# Nanobody substitutions at the surface of a YdaS family protein

An aspartate on one helix of the target lay within reach of all three complementarity-determining regions (CDRs) of the starting nanobody. The target was a YdaS family helix-turn-helix protein from Variovorax paradoxus. All structures and binding outcomes were computed, and none was measured.

Target sequence: MEHRNELTPRAALDRAIDAAGGKTSLMRKLNERGHEVNSHNTISQWQINGTPEKYCPDIEDLTGVRCELLSPKTNWSVLRGPKRRNRQQQVA

Starting nanobody: QVQLVESGGGLVQPGGSLRLSCAASGITIEDDSIGWYRQAPGKQRELVARSYLHGRDKYADSVKGRFTISRDNDKSTVYLQMNSLKPEDTAVYYCNINRRPPGLGIATESWGQGTQVTVSS

Backbone model:
């Protein structure tokens, strides 16, 4: 804890909440992406029970906090691969 | 400060096509997640399509198979090809970029001014 080699899942979520601008802001941003987070109390339950894996990719996209920190029990290898750096040729 | 400029909106008949462009002047976009949202009058803004840094793009269910997001990193531009347009696609379409700050801090979210798409008989 003192040496910052890793974050607990709770601490990772707390960082994500702060980066999003608070629980209400995180909820709104997730819902704009098609999620159904119905109150900030739901996010408070994640602080206790863990972040559900289905929200983690969008939380990472919104905040930079990695899925592996938010939900370490989940295999995230499907999200890890080369960056999308190639030119798209769809011009029509 | 990032400026996003959408273009390509307009009036089109049902079944028609439009191609939206979002130019992100003054930055490279290679390392950023960029997407398209829309807002119809009296409705909440909703995701249409998003190009993530890694992995697959995301689409709203209502547009899958009809819309395609793409990007040209050399031109710092993101496109939305919209085919088989329906009246329910009528909305203002916004480009959004979510840039991660270096080190600590709140993620920087930027929106364009929007481009109107109207699908009407």
């Amino acid at each position: 804890m003192e040496h910052r080699n890793e974050l607990t899942p709770r601490a990772a979520l707390d960082r994500a909440i702060d980066a999003a601008g608070g629980k209400t802001s995180l909820m709104r941003k997730l819902n704009e992406r098609g999620h159904e987070v119905n109150s900030h109390n739901t996010i408070s339950q994640w602080q206790i029970n863990g972040t559900p894996e289905k929200y983690c990719p969008d939380i990472e996209d919104l905040t930079g906090v990695r899925c592996e920190l938010l939900s370490p029990k989940t295999n995230w290898s499907v999200l890890r691969g080369p960056k999308r750096r190639n030119r798209q040729q769809q011009v029509a | 400060q990032v400026q996003l400029v959408e273009s390509g909106g307009g009036l089109v008949q049902p079944g028609g096509s439009l191609r939206l462009s979002c130019a992100a002047s003054g930055i490279t976009i290679e390392d950023d997640s960029i997407g398209w949202y829309r807002q119809a009058p009296g409705k909440q803004r909703e995701l249409v399509a998003r190009s993530y840094l890694h992995g697959r793009d995301k689409y709203a269910d209502s547009v899958k198979g009809r819309f395609t997001i793409s990007r040209d990193n050399d031109k710092s531009t993101v496109y939305l090809q919209m085919n088989s347009l329906k009246p329910e696609d009528t909305a203002v379409y916004y480009c959004n970029i979510n840039r991660r700050p270096p080190g600590l801090g709140i993620a920087t979210e930027s929106w364009g001014q929007g481009t109107q798409v109207t699908v009407s008989s």

Residues were numbered sequentially along each chain, not by an antibody scheme. That aspartate, target D61, shared an acidic stretch with D58 and E60, while a second target helix presented R28, K29, E32 and R33. Each design was made from the best binder so far, called the baseline, and compared with it.

## CDR2 between target R33 and D61

The first design carried R50T. Binder R50, in CDR2, formed a salt bridge with target D61 but also lay against the like-charged target R33. With R50T in place, predicted binding was about the same, and the baseline stood. The binder shifted, and T50 hydrogen-bonded to D61. Relief from repulsion may have offset the lost salt bridge.

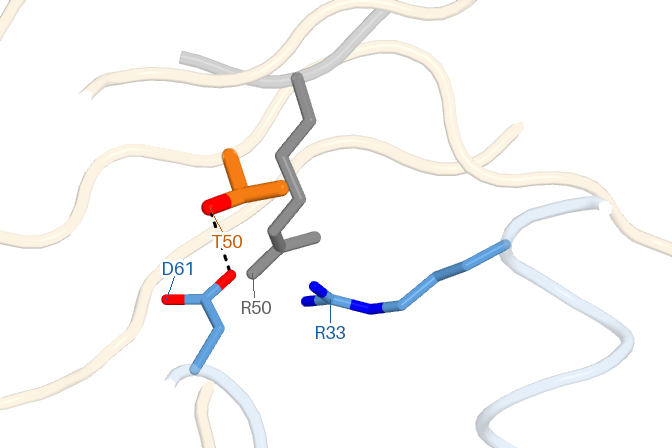
R50T beside target R33 and D61, with the old side chain in gray, the new one in orange and target residues in blue. Dashes in these pictures mark polar contacts in a single prediction; the text follows the consensus of the predictions, so the two can differ.

R50E/H54E changed the same arginine along with binder H54, which rested on target L79 and K83 and hydrogen-bonded to the G81 backbone. Predicted affinity fell, and the pair was discarded. No reliable pose emerged. A glutamate near target D58 and D61 could have been repelled, but the substitutions were not tested separately.

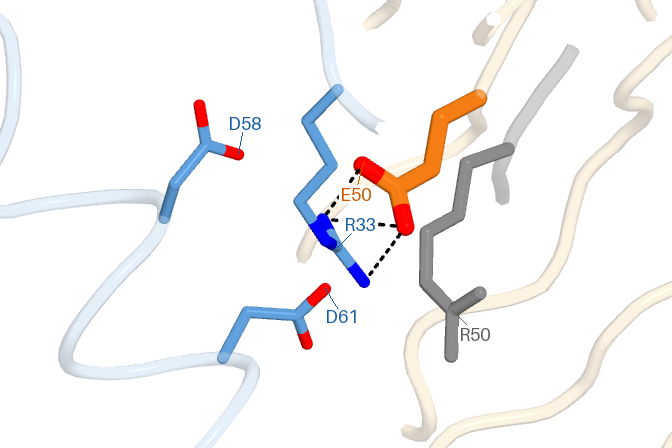
R50E with target R33, D58 and D61.

R50V again removed the arginine lying between target R33 and D61. Modelled binding improved, and this design became the baseline. The binder settled differently, with V50 against R33, and new hydrogen bonds joined binder S33 to target R33 and binder N98 to target K29. Threonine had also removed the charge, so the gain may have come from valine's nonpolar contact with the arginine side chain.

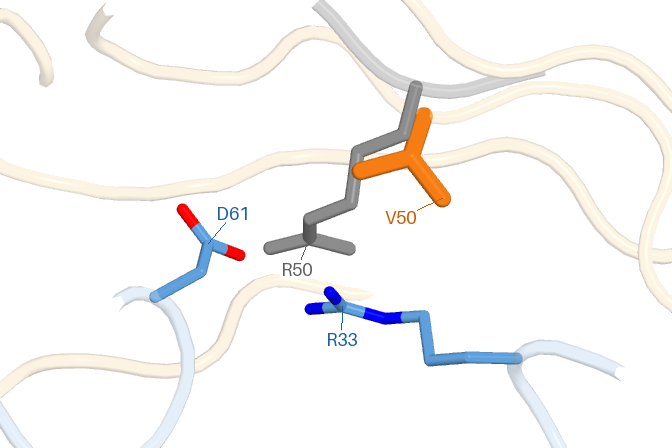
R50V with target R33 and D61.

## The CDR2 and CDR3 loops around the acidic stretch

In D57T/R100M, binder D57 had by now no stable target contact, whereas binder R100, in CDR3, hydrogen-bonded to the backbone of target E60 and D61 and lay against T63 and G64. The pair was predicted to be a major setback and was rejected. The complex could not be modelled with confidence. Methionine cannot donate arginine's hydrogen bonds, although D57T may have shared the blame.

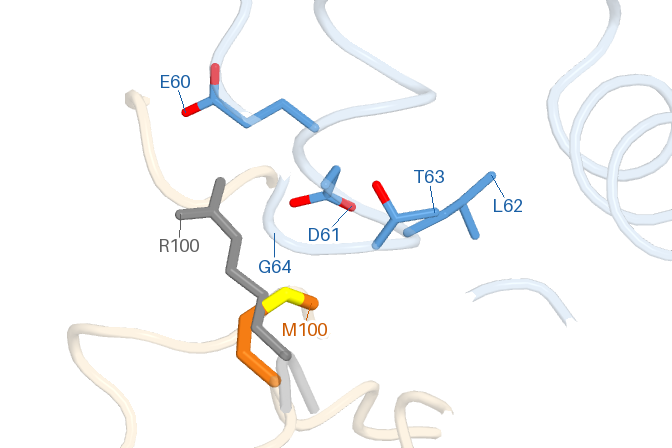
R100M with target E60, D61, L62, T63 and G64.

G55F placed an aromatic ring at a CDR2 glycine that only grazed target L79. According to the prediction, it made the binder far better at holding the target, and it was carried forward. F55 nestled among target P57, C67, W76, L79 and R80. The ring probably buried a largely nonpolar patch that glycine had left uncovered.

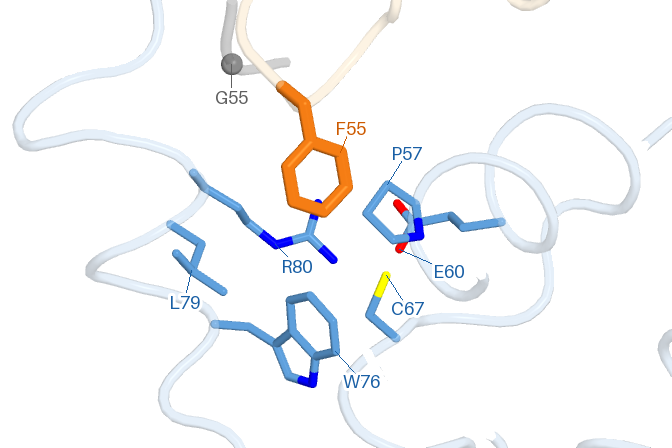
G55F with target P57, E60, C67, W76, L79 and R80.

## CDR3 along the target helices

E109D shortened a binder glutamate that formed a salt bridge with target R28 while sitting near the acidic E32. The variant was predicted to bind less well and was dropped. D109 paired with target K29 instead and remained near E32. Binder S33, Y37 and N98 lost their packing against target D61, E32 and L62, respectively, so wider loosening may have mattered more than the exchange of partners.

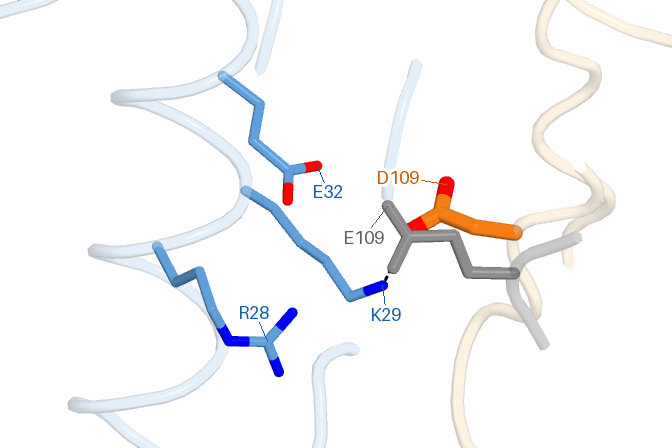
E109D with target R28, K29 and E32.

N98G removed a binder side chain that hydrogen-bonded to target K29 and the L62 backbone and also rested against L62. Computed binding was weaker, leaving the baseline unchanged. G98 only brushed target R33 and D61, and binder S33 and Y37 lost contacts too. The asparagine had probably helped to brace the two target helices against the binder.

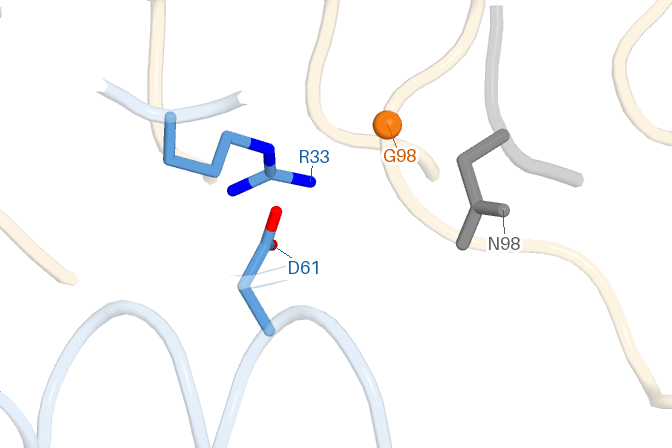
N98G near target R33 and D61, with the old binder overlaid on the new pose.

I106Q altered a CDR3 residue in only glancing contact with target D18 through G21. Predicted affinity was essentially unaltered, and the substitution was not kept. Q106 lay against G21, suggesting that this peripheral position did not need a hydrophobic side chain.

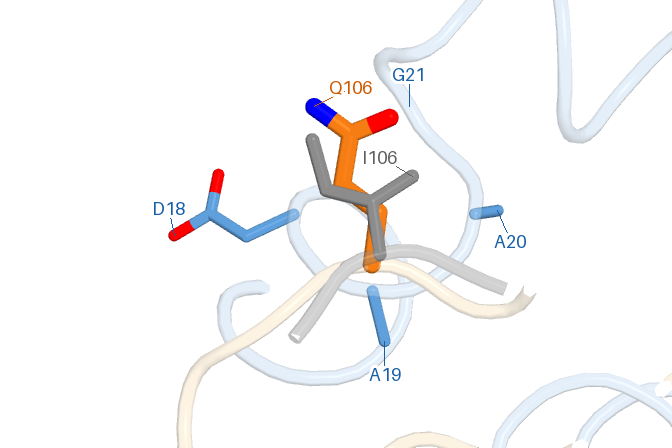
I106Q with target D18, A19, A20 and G21.

## The CDR2 turn and following strand

F55V exchanged the binder ring lying among target P57, C67, W76, L79 and R80 for a small branched side chain. Modelled binding worsened sharply, and F55 was retained. The binder moved, and V55 still touched P57, L79 and R80 but no longer reached C67 or W76. Valine was apparently too short to fill the patch.

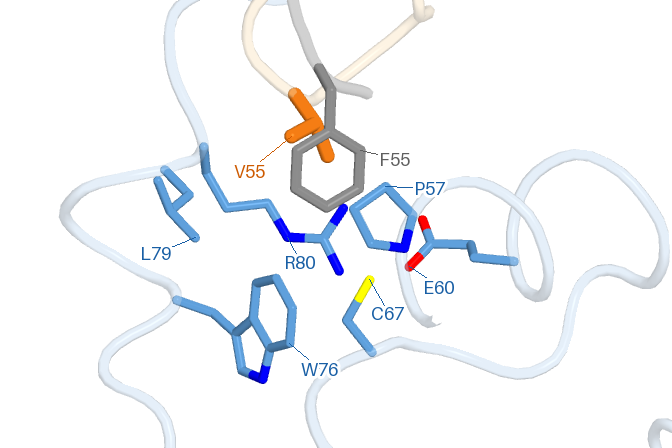
F55V with target P57, E60, C67, W76, L79 and R80.

D57S revisited the binder aspartate that lacked a stable target partner. It was likely a setback for binding and was set aside. S57 found no partner either, and binder S33 lost its packing against target D61. The contacts offered no clear explanation.

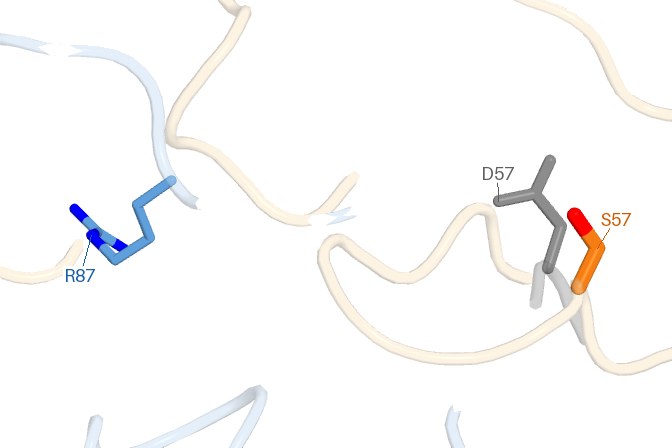
D57S near target R87.

K58L/G105F combined changes in two loops. Binder K58 formed a salt bridge with target D58 and a hydrogen bond to the target R33 backbone, while binder G105 only skimmed target A19. The prediction made this binder much worse at holding the target, and it was rejected. In the altered pose, L58 had no lasting contact and F105 merely brushed A19, L62 and T63. Losing the lysine's polar links was a plausible cost, but the added bulk in CDR3 could also have contributed.

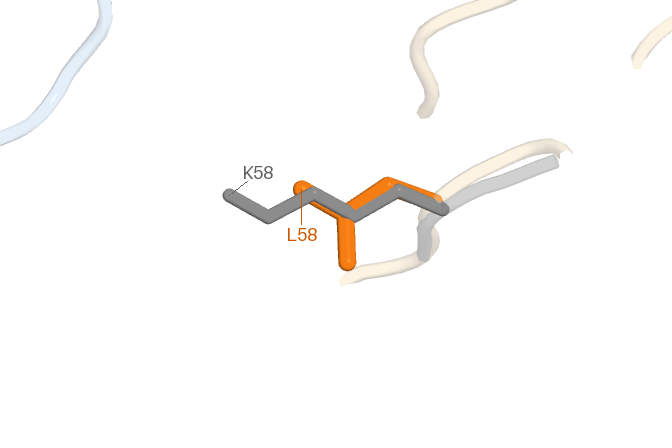
K58L, with the old binder overlaid on the new pose and no target residue close enough to be drawn.

## CDR1 and the loop edges

S33H enlarged a CDR1 serine that hydrogen-bonded to both target R33 and D61 and sat snugly against the latter. The variant was predicted to bind far less well and was dropped. H33 kept the D61 contacts but not the bond to R33, and binder E109 lost its salt bridge with target R28. A small hydroxyl seemed better suited to linking the two oppositely charged residues.

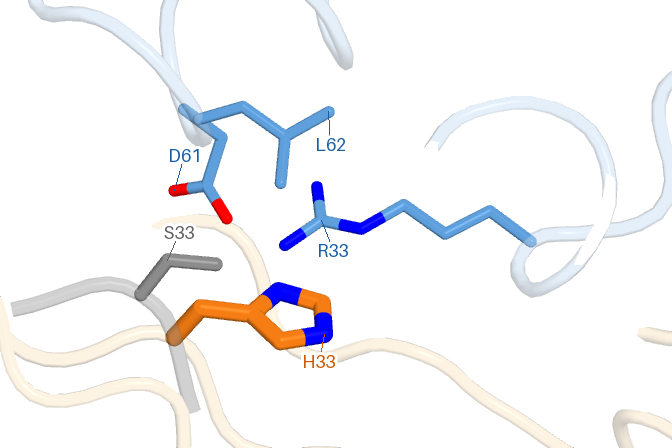
S33H with target R33, D61 and L62.

G105E/A107E added acidic side chains to CDR3, where binder G105 lay lightly against target A19 and binder A107 formed a backbone-to-backbone hydrogen bond with it. Computed binding was much weaker, so neither substitution was kept. The glutamates made no stable contacts, and the backbone bond disappeared. One or both may have kept the loop from approaching the target closely.

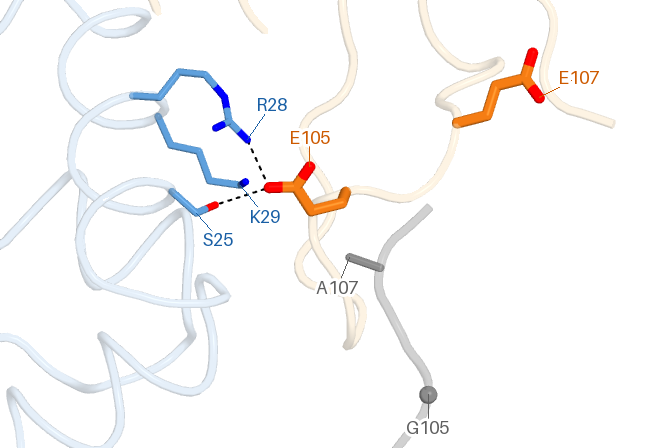
G105E/A107E near target S25, R28 and K29, with the old binder overlaid on the new pose.

E30S removed a CDR1 charge that had no persistent contact with the target. Predicted affinity was about the same, and the baseline stood. S30 was likewise unengaged, as expected outside the interface, and new polar contacts between binder R100 and target D61 brought no evident benefit.

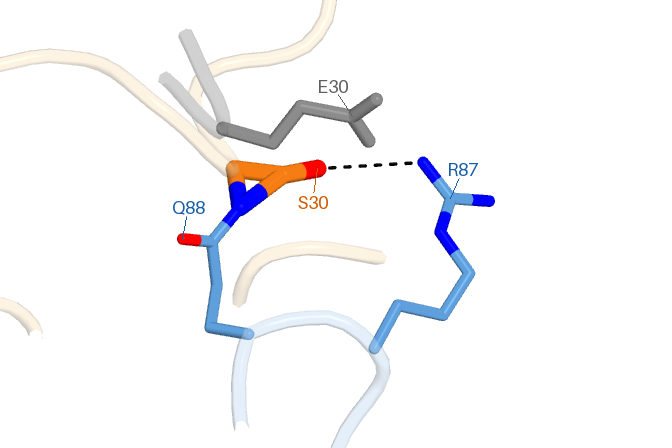
E30S near target R87 and Q88.

## CDR1 and CDR2 at the central face

F55M put a flexible chain in place of the binder ring that contacted target P57, C67, W76, L79 and R80. Modelled binding worsened, though less than with valine, and the design was not adopted. M55 retained these partners except W76 and also touched E60. The order of phenylalanine, methionine and valine suggested that the patch favored a large, flat hydrophobic group.

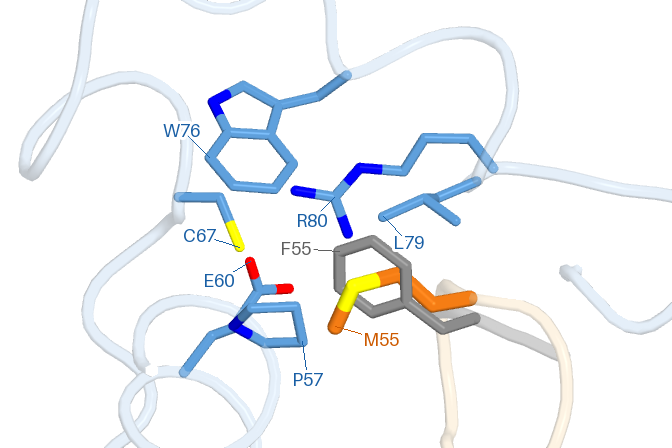
F55M with target P57, E60, C67, W76, L79 and R80.

S33R replaced the binder serine linking target R33 and D61 with a long cation. It was predicted to be a severe setback and was discarded. The new arginine reached target D58 in a salt bridge but lay against the like-charged target R33. The binder repositioned, and its framework residues Y37 and L47 lost contacts with the helix bearing target E32 and R33. As with histidine, a larger residue seemed to disrupt the serine's bridging role, here with repulsion added.

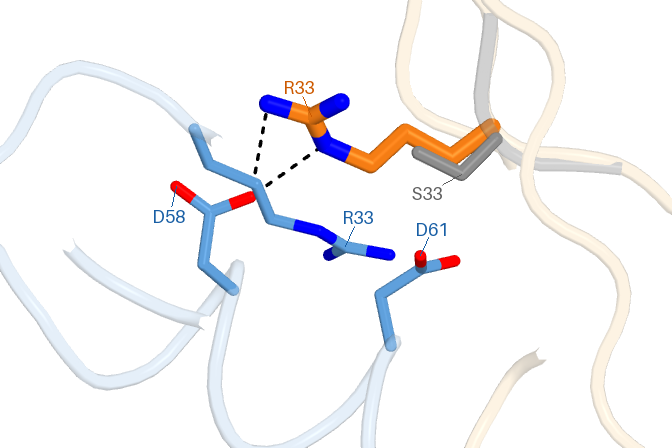
S33R with target R33, D58 and D61, with the old binder overlaid on the new pose.

S51E/K58Y changed binder S51, which scarcely met target D61, and binder K58, which bonded to target D58 and the R33 backbone. According to the prediction, the binder held the target less well, and the pair was rejected. E51 formed a salt bridge with target R84, but Y58 had no stable partner. Both designs lacking K58 thus fared worse, which suggested a role for the lysine, though neither isolated it.

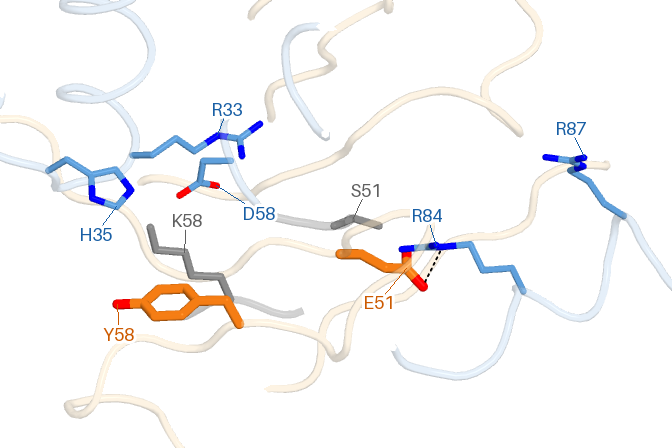
S51E/K58Y with target R33, H35, D58, R84 and R87.

V50Q/Y52R altered binder V50, which rested on target R33, and binder Y52, which hydrogen-bonded to target D58 and lay against D58 and D61. The variant was predicted to bind better and became the baseline. Q50 kept the R33 contact, R52 formed a salt bridge with D58 while still touching D61, and the binder L53 backbone gained a hydrogen bond to D61. Binder F55 no longer touched target W76, so that contact appeared dispensable. A cation facing the acidic stretch was a plausible benefit, but the gain could be credited only to the pair.

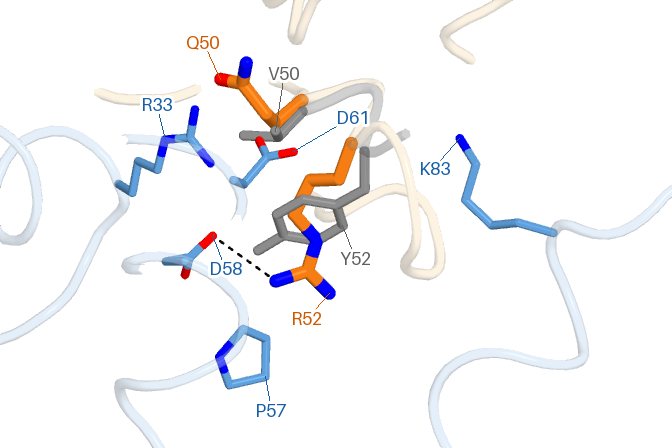
V50Q/Y52R with target R33, P57, D58, D61 and K83.

## CDR3 beside target R28

E109D was tested on this baseline, where binder E109 still paired with target R28 and lay near E32. With E109D in place, predicted binding was about the same, and the glutamate was retained. D109 formed no salt bridge, while binder I106 came to rest against target G21. The packing losses seen earlier did not recur, suggesting that the effect depended on the surrounding interface and that the R28 bridge was not essential.

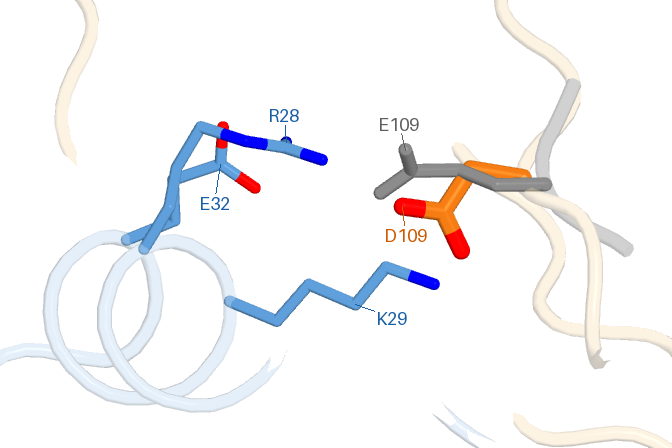
E109D with target R28, K29 and E32.

## The final complex

The best design carried R50Q/Y52R/G55F relative to the starting nanobody. It was predicted to bind far better than the start, with moderate confidence in the modelled interface.

Final nanobody: QVQLVESGGGLVQPGGSLRLSCAASGITIEDDSIGWYRQAPGKQRELVAQSRLHFRDKYADSVKGRFTISRDNDKSTVYLQMNSLKPEDTAVYYCNINRRPPGLGIATESWGQGTQVTVSS

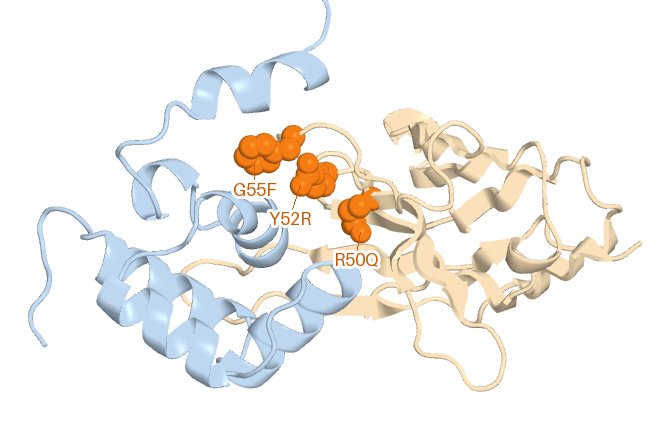
The whole final complex, with the target in pale blue, the binder in pale orange and side chains that differ from the start as orange spheres.

## What the predictions favored at this site

The predictions most clearly favored a large hydrophobic side chain at binder position 55, covering target P57, C67, L79 and R80, with phenylalanine the best of those tried. Between target R33 and D61, they favored a small hydrogen-bonding serine at binder position 33 and an uncharged residue at position 50 able to lie against the arginine. Cations at binder positions 52 and 58 complemented target D58, although that evidence came from paired substitutions.

Binder Y37, R45 and L47 held the target helix at E32 and R33 in the final model. In CDR3, the predictions supported keeping N98 against target L62 and, less directly, R100 near G64 and the A107 backbone against A19. Binder positions 30 and 106 tolerated the changes tried, whereas D57 was better kept despite lacking a stable partner.

The predictions argued against bulk at binder position 33, positive charge directly beside target R33, a small residue at position 55, and glutamates placed together at 50 and 54 or at 105 and 107. A new salt bridge did not by itself ensure better predicted binding, particularly when existing contacts were lost to make it.